# Mutating a helical minibinder against the elongation factor GreAB

A protein surface that mixes charged and nonpolar side chains poses a chemical problem: a binder must cover the nonpolar groups while leaving the charges either water or a suitable partner. The target here, the transcription elongation factor GreAB from Oceanospirillaceae, presented such a surface to a two-helix binder of 74 residues.

Target sequence: MNKETLRHAILLKLEDQLQLAIKAANEARDLAIHEQSQPETQYDTVGLEASYLAHGQSQRVFDLEVMIQTYRKQVFRAFTDEDEIALTALVHLQYPDARKAFFIGPCAGGLECNVDGEIIQLLTPQAPLARQLLGAFEGDEIMLPGQDTLIEILSVS

Starting binder: SILEELEEIEEELQGESRIARRIIKSLRERIEREGSEEKIEELEEQLEIARTANRIVKAQIEIVQAQIDIVRAQ

Structure prediction before any mutation:
Amino acid sequence: MNKETLRHAILLKLEDQLQLAIKAANEARDLAIHEQSQPETQYDTVGLEASYLAHGQSQRVFDLEVMIQTYRKQVFRAFTDEDEIALTALVHLQYPDARKAFFIGPCAGGLECNVDGEIIQLLTPQAPLARQLLGAFEGDEIMLPGQDTLIEILSVS
Amino acid sequence: SILEELEEIEEELQGESRIARRIIKSLRERIEREGSEEKIEELEEQLEIARTANRIVKAQIEIVQAQIDIVRAQ
């Protein structure tokens, strides 16, 4: 896996979400402005509620733009089996019934990307799983709190 | 926590969908009582804009719900 390919997949997902929020903000703004240009309806609640909707979506646009810039600027490290897991590590984990891939990123936890047919889930450093992974090495076993199951770290890159 | 943040985002989006549905209802009621064909056309344009906004918000809810499911499974 090329980690720059992963960066581009993350950015594509965030950009898709950004375009949805932009479109919703524009639709709500158009509705609010159109309502205000109708003098006989200027005291109706539709314009006020459309403005609230536009505001919520505009805040969402801002948050997504911050996340996009964060991923554009973030240096993605190359890790070896002698490096401890840290921010920007891509890890493959062996669960009892499945193998799972995670990327420890600066933001956008819970995002899921498909890269060359492989599903990769984003973690932030504060996620419970990430807290068990940070500082560990390829070949280590970890357990989540309150779970009885060992998870093996198959690879770190 | 990321789960709390995503749950707050979903809650906000659900509220936005309720607002959009109220706008849709208000516009349909105004169309029903409007006698001017020109005004009805303008209101129907606004109604379609509101429906489009609600469709987008519902898609965003589905995205956030999927993210919540992923985070809970991690």

All structures and binding outcomes below were computed, and none was measured in an assay. Each step mutated the best binder so far, called the parent sequence.

## Step 1: Q60N

Binder Gln60, on helix 2, hydrogen-bonded to target Gln57. When Q60N was introduced, the predicted complex was much weaker, with no reliable binding geometry. Asparagine keeps the amide but is one methylene shorter, so it probably could not reach its partner.

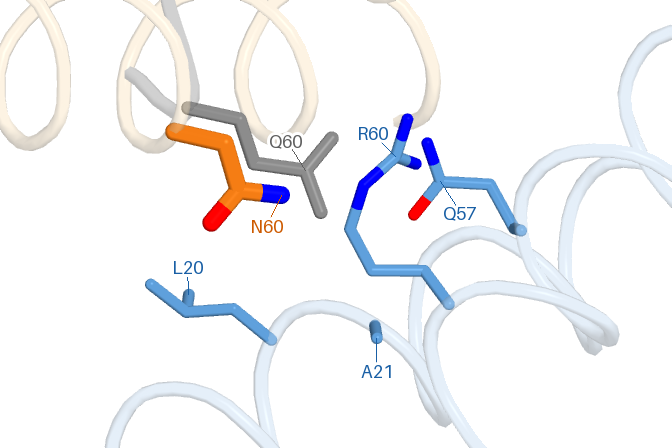
Q60N, with the old side chain in gray, the new one in orange, and target Leu20, Ala21, Gln57 and Arg60 in blue. Here and below, any dashes link polar atoms that lie close in one sampled model; the text counts only contacts that most of the models share.

## Step 2: E16I and E42P

On helix 1, binder Glu16 lay against target Leu53, hydrogen-bonded to Gln57 and formed a salt bridge with Arg60. On helix 2, binder Glu42 hydrogen-bonded to target Gln38. Our model suggested that E16I with E42P greatly hindered recognition, leaving the binder's placement uncertain. Lost polar bonds or a helix distorted by proline could each have been responsible.

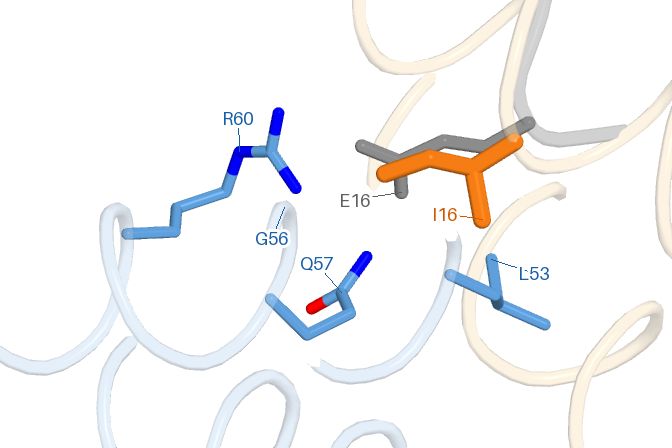
E16I, overlaid on the parent pose, near target Leu53, Gln57 and Arg60.

## Step 3: I2A and E42L

Binder Ile2, early in helix 1, grazed target Gly109 and Thr124, while binder Glu42 bonded to target Gln38. Under the I2A and E42L variant, interaction was predicted to be strongly disfavoured. No dependable complex emerged, and the two effects could not be separated.

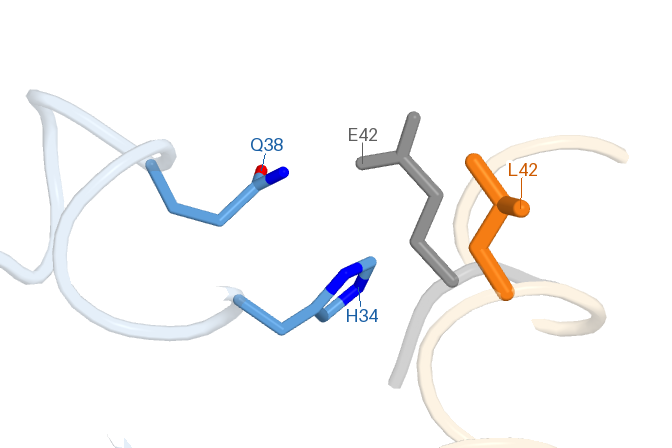
E42L, overlaid on the parent pose, near target His34 and Gln38.

## Step 4: E16L

This mutation replaced only binder Glu16, the partner of target Leu53, Gln57 and Arg60. When E16L was introduced, the modelled complex was far weaker and poorly defined. Leucine offers neither a hydrogen bond nor a charge, which likely explained the loss.

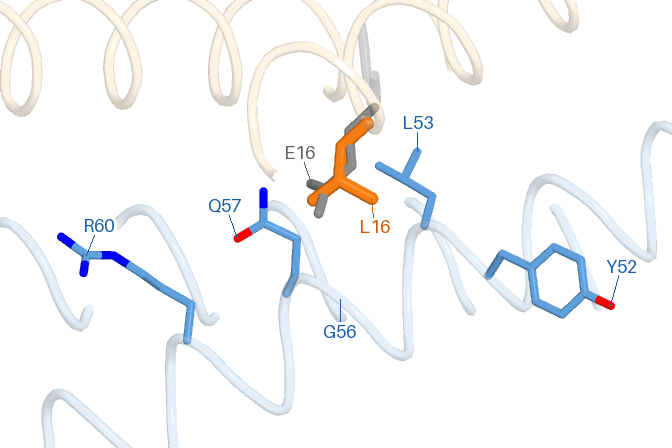
E16L beside target Tyr52, Leu53, Gln57 and Arg60.

## Step 5: T52R

Binder Thr52, on helix 2, rested against target Glu27. Our model suggested that T52R enhanced recognition, and the mutation entered the parent sequence. Arginine kept the packing and added a salt bridge to that glutamate, the probable source of the gain.

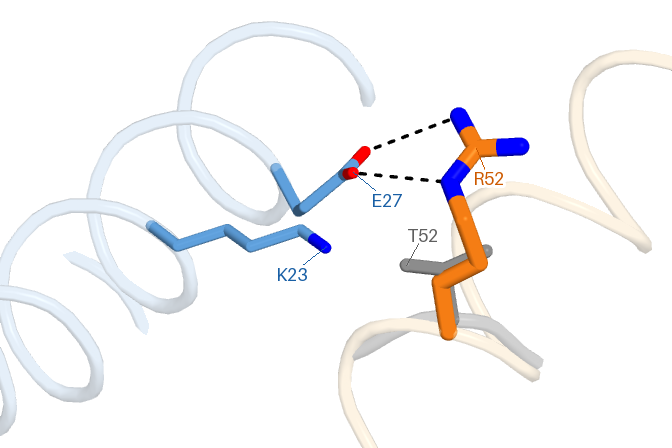
T52R beside target Lys23 and Glu27.

## Step 6: L6A and I23V

On helix 1, binder Leu6 brushed target Gly109, and binder Ile23 nestled among target Leu31, Val46, Glu49 and Ala50. Under the L6A and I23V variant, computed interaction was heavily disfavoured, with no trustworthy arrangement. Both mutations removed nonpolar bulk, perhaps loosening the interface or the binder's own fold.

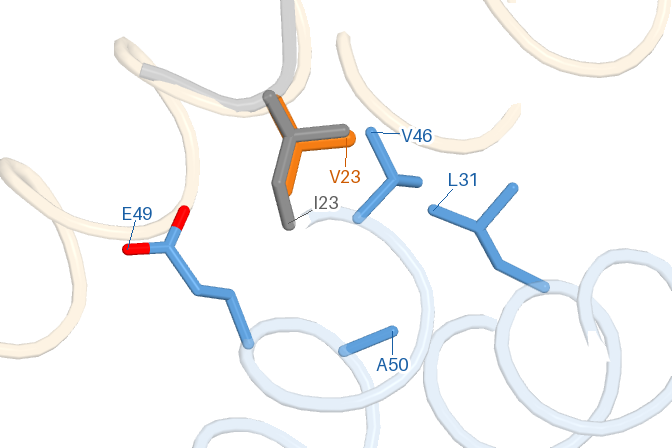
I23V among target Leu31, Val46, Glu49 and Ala50.

## Step 7: E42L and I70L

Binder Glu42 now only skimmed target His34 and Gln38. Binder Ile70, late in helix 2, lay against target Gly110, Glu112 and Gln121. When E42L and I70L were introduced, the predicted complex was much weaker and its geometry unresolved. Either the lost charge or the altered branching may have mattered.

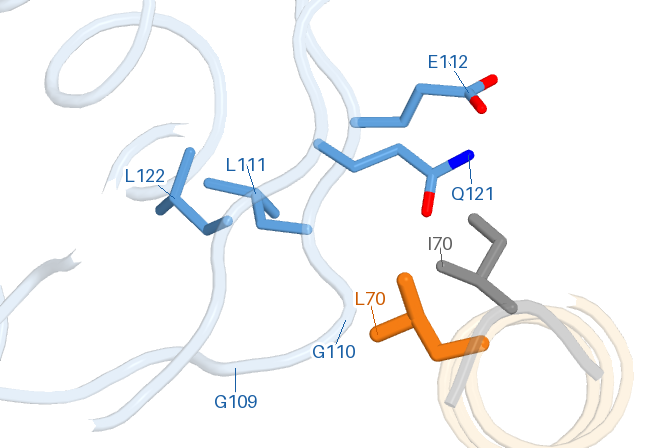
I70L, overlaid on the parent pose, near target Gly110, Glu112 and Gln121.

## Step 8: I19A and R22Q

On helix 1, binder Ile19 contacted target Glu49 and Tyr52, and binder Arg22 formed a salt bridge with the same glutamate. Our model suggested that I19A with R22Q severely hindered recognition. The binder had no clear placement, plausibly because one patch lost both packing and charge pairing.

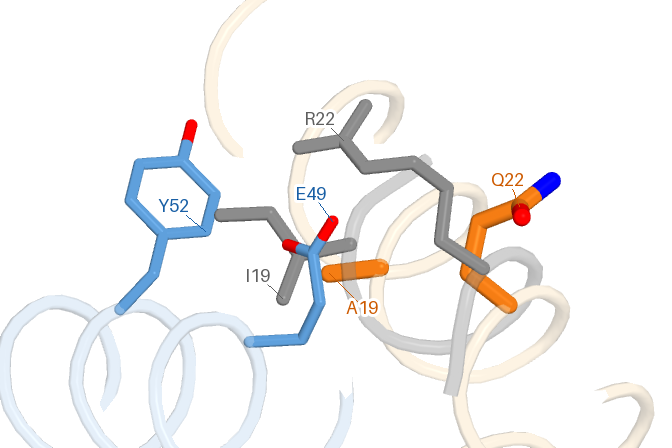
I19A and R22Q beside target Glu49 and Tyr52.

## Step 9: E42I

Binder Glu42, in marginal contact with target His34 and Gln38, was next mutated alone. Under the E42I variant, interaction was predicted to be strongly disfavoured, and no reliable complex formed. Such slight contacts did not explain so large an effect.

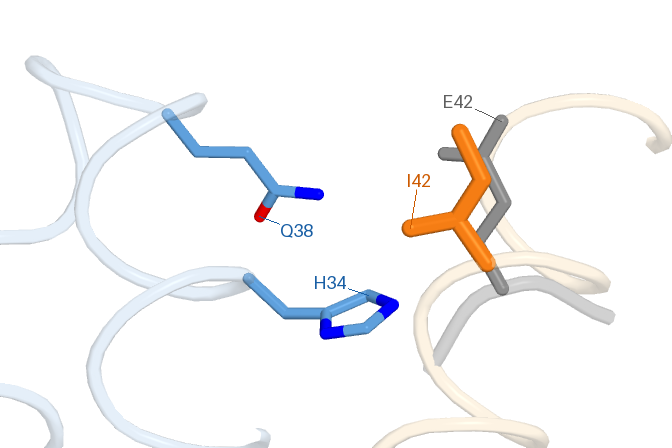
E42I beside target His34 and Gln38.

## Step 10: A50L

Binder Ala50, on helix 2, just reached target Leu31. When A50L was introduced, the computed complex was far weaker, with no settled orientation. Leucine's shape may have fitted poorly, but the contacts gave no clear reason.

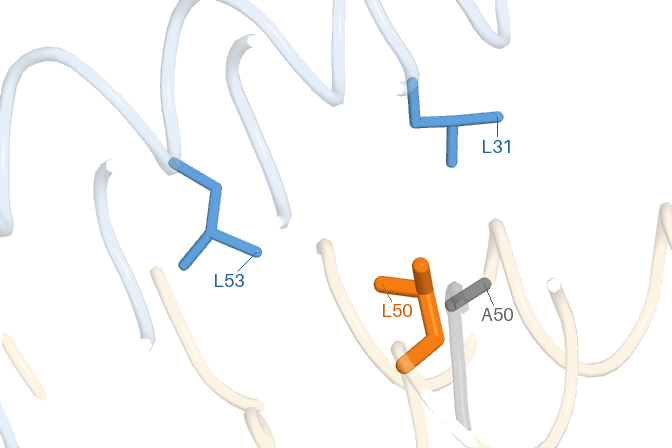
A50L beside target Leu31 and Leu53.

## Step 11: I19G and I23V

Binder Ile19 and Ile23 together covered target Leu31, Val46, Glu49, Ala50 and Tyr52. Our model suggested that I19G with I23V greatly hindered recognition, and it could not place the binder reliably. Smaller side chains probably covered this patch poorly, and glycine may also have destabilized the helix.

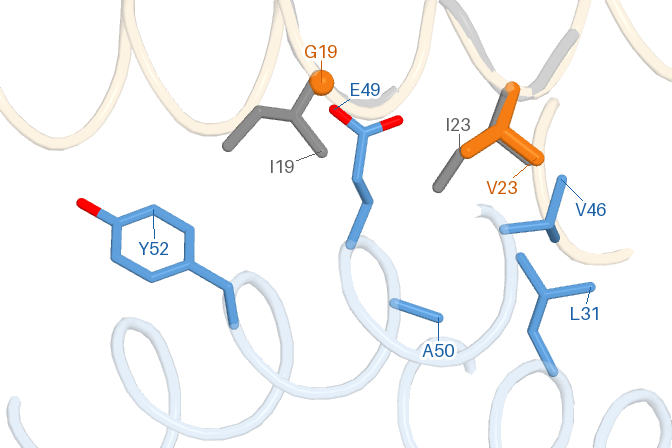
I19G and I23V, overlaid on the parent pose, near target Val46, Glu49 and Tyr52.

## Step 12: I63Q

Binder Ile63, on helix 2, leaned on target Gln17. Under the I63Q variant, predicted interaction was favoured, and the mutation was kept. The new glutamine only brushed target Gln17 and Leu20, and binder Ile23 lost contact with target Leu31. These changes did not explain the gain, although a polar residue may have suited this position better.

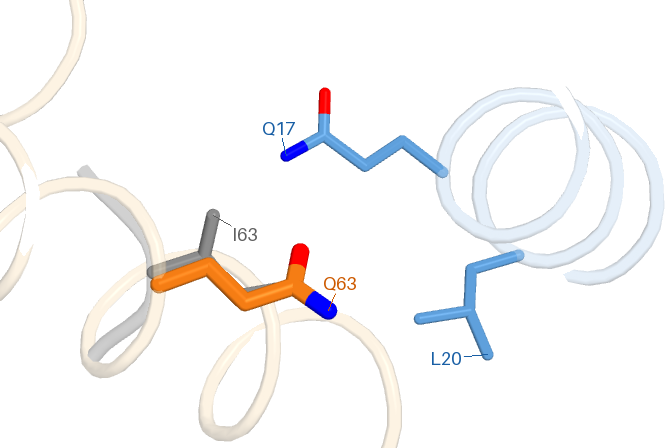
I63Q beside target Gln17 and Leu20.

## Step 13: R22K and Q60E

Binder Arg22 paired with target Glu49, and binder Gln60 with target Gln57. When R22K and Q60E were introduced, the modelled complex was much weaker and ill defined. Lysine lacks arginine's forked head, and glutamate lacks the amide's hydrogen-bond donor, so either pairing could have suffered.

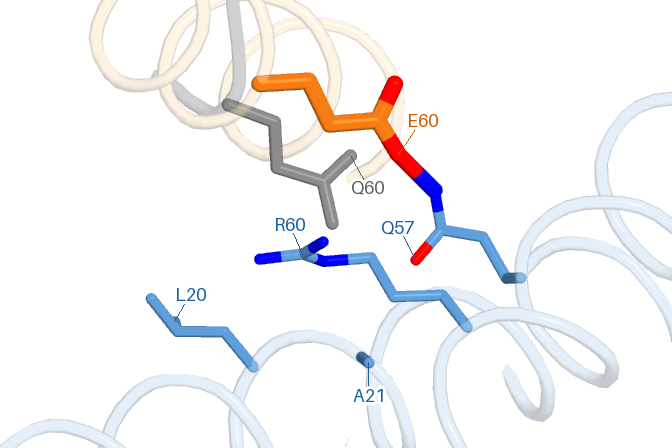
Q60E beside target Leu20, Gln57 and Arg60.

## Step 14: I23T

Binder Ile23 now sat against target Val46, Glu49 and Ala50. Our model suggested that I23T sharply hindered recognition. Threonine retained only the valine contact, apparently being too small and polar to fill the site.

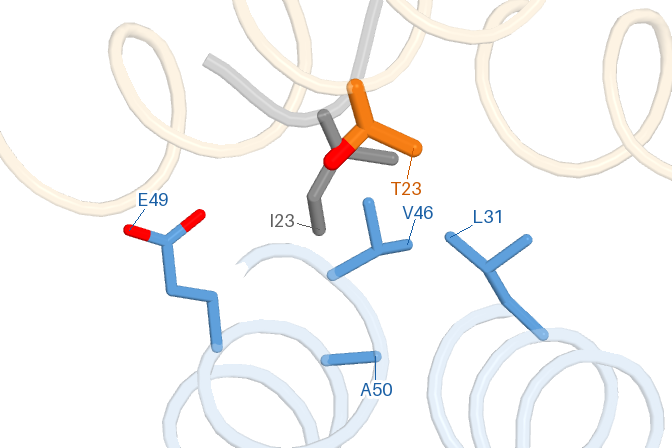
I23T among target Leu31, Val46, Glu49 and Ala50.

## Step 15: Q67Y

Binder Gln67, on helix 2, hydrogen-bonded to the backbone of target Gly109 and lay over Gly110 and Leu111. Under the Q67Y variant, computed interaction was heavily disfavoured. Tyrosine touched both glycines but lost the hydrogen bond. Binder Ile70 left target Gly110, and binder Gln74 lost its bonds to target Gln121 and Leu122, suggesting that the ring displaced this end of the binder.

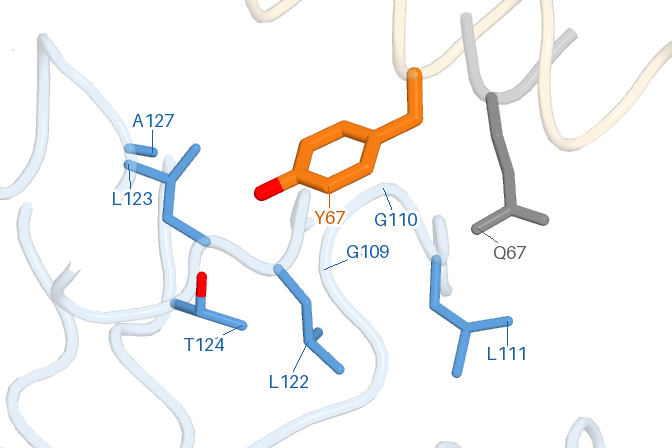
Q67Y beside target Gly109, Gly110 and Leu111.

## Step 16: E16L and Q46N

Binder Glu16 engaged target Leu53, Gly56, Gln57 and Arg60. Binder Gln46, on helix 2, touched target Leu31 and hydrogen-bonded to His34. When E16L and Q46N were introduced, the predicted complex was far weaker. Asparagine preserved its contacts, whereas leucine made only packing contacts, and target Arg60 also parted from binder Glu12 and Leu13. Together with step 4, this implicated the lost glutamate.

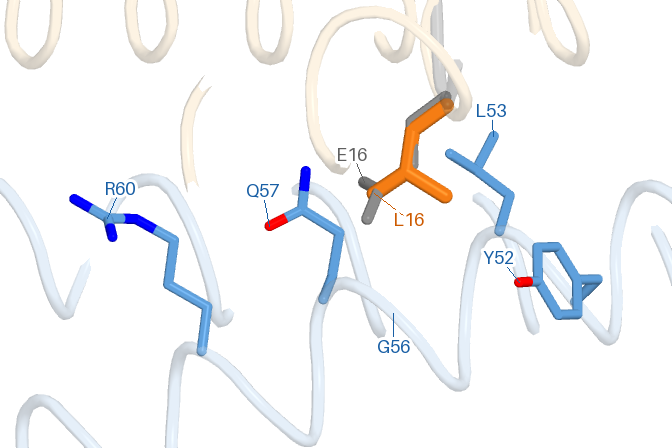
E16L near target Tyr52, Leu53, Gly56 and Arg60.

## Step 17: E16S and Q60R

Binder Glu16 and Gln60 both hydrogen-bonded to target Gln57. Our model suggested that E16S with Q60R severely hindered recognition, yielding no credible arrangement. Removing a negative charge and adding a positive one near target Arg60 probably worked against binding.

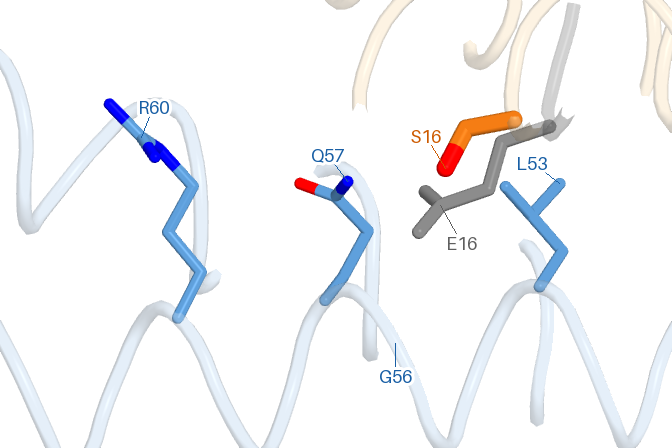
E16S beside target Leu53, Gln57 and Arg60.

## Step 18: A50Y

Binder Ala50 still made only glancing contact with target Leu31. Under the A50Y variant, interaction was predicted to be strongly disfavoured. Tyrosine packed against that leucine while binder Gln46 lost contact with it. The ring may have crowded its neighbour, outweighing a new salt bridge from binder Arg30 to target Glu40.

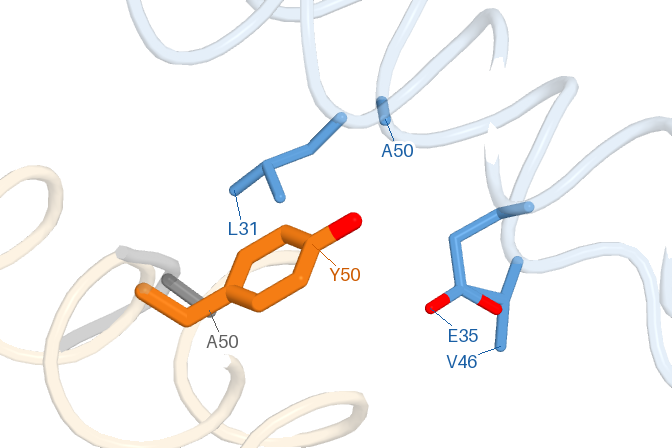
A50Y beside target Leu31, Glu35 and Val46.

## Step 19: S26T and A50I

Binder Ser26, on helix 1, grazed target Val46, as binder Ala50 did target Leu31. When S26T and A50I were introduced, the predicted complex was tighter, and both were kept. Threonine packed against target Asp44 and Val46, and isoleucine against target Leu31, which binder Ile49 released. Binder Ala53 gained a backbone hydrogen bond with target Glu27. The β-branched side chains may have filled small gaps, but neither mutation could be credited alone.

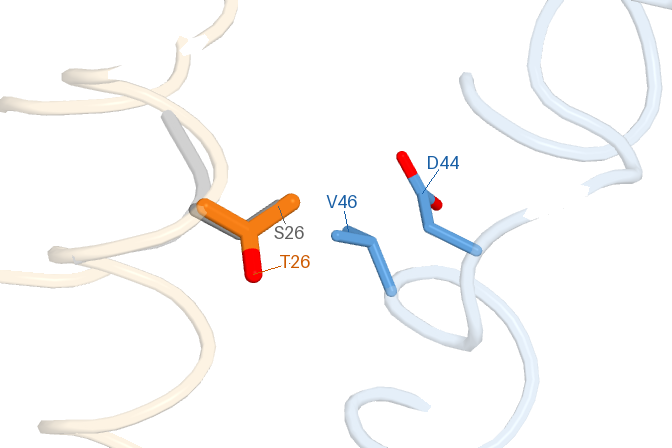
S26T beside target Asp44 and Val46.

## The binder with S26T, A50I, T52R and I63Q

The best design carried these four mutations and was predicted to bind far better than the starting binder.

Final sequence: SILEELEEIEEELQGESRIARRIIKTLRERIEREGSEEKIEELEEQLEIIRRANRIVKAQIEQVQAQIDIVRAQ

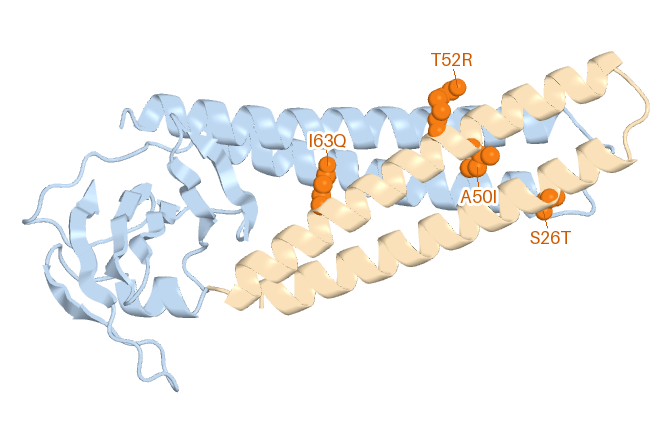
The final complex, with the target in pale blue, the binder in pale orange and the mutated side chains as orange spheres.

The predictions favoured nonpolar packing flanked by well-matched polar groups. On helix 1, binder position 16 called for glutamate to engage target Gln57 and Arg60, and position 23 for isoleucine against the patch around target Val46. Binder Ile19 and Arg22, facing target Glu49, appeared worth keeping, though they were mutated only in combinations.

On the binder's helix 2, the predictions favoured Arg52 opposite target Glu27, Gln60 opposite target Gln57, and Gln67 against the backbone of target Gly109. They also preferred binder Glu42 and Gln63, for unclear reasons, and binder Thr26 and Ile50 as a pair. They argued against nonpolar replacements for binder Glu16 or Glu42, shorter side chains at 23 or 60, tyrosine at 67, and leucine or tyrosine at 50.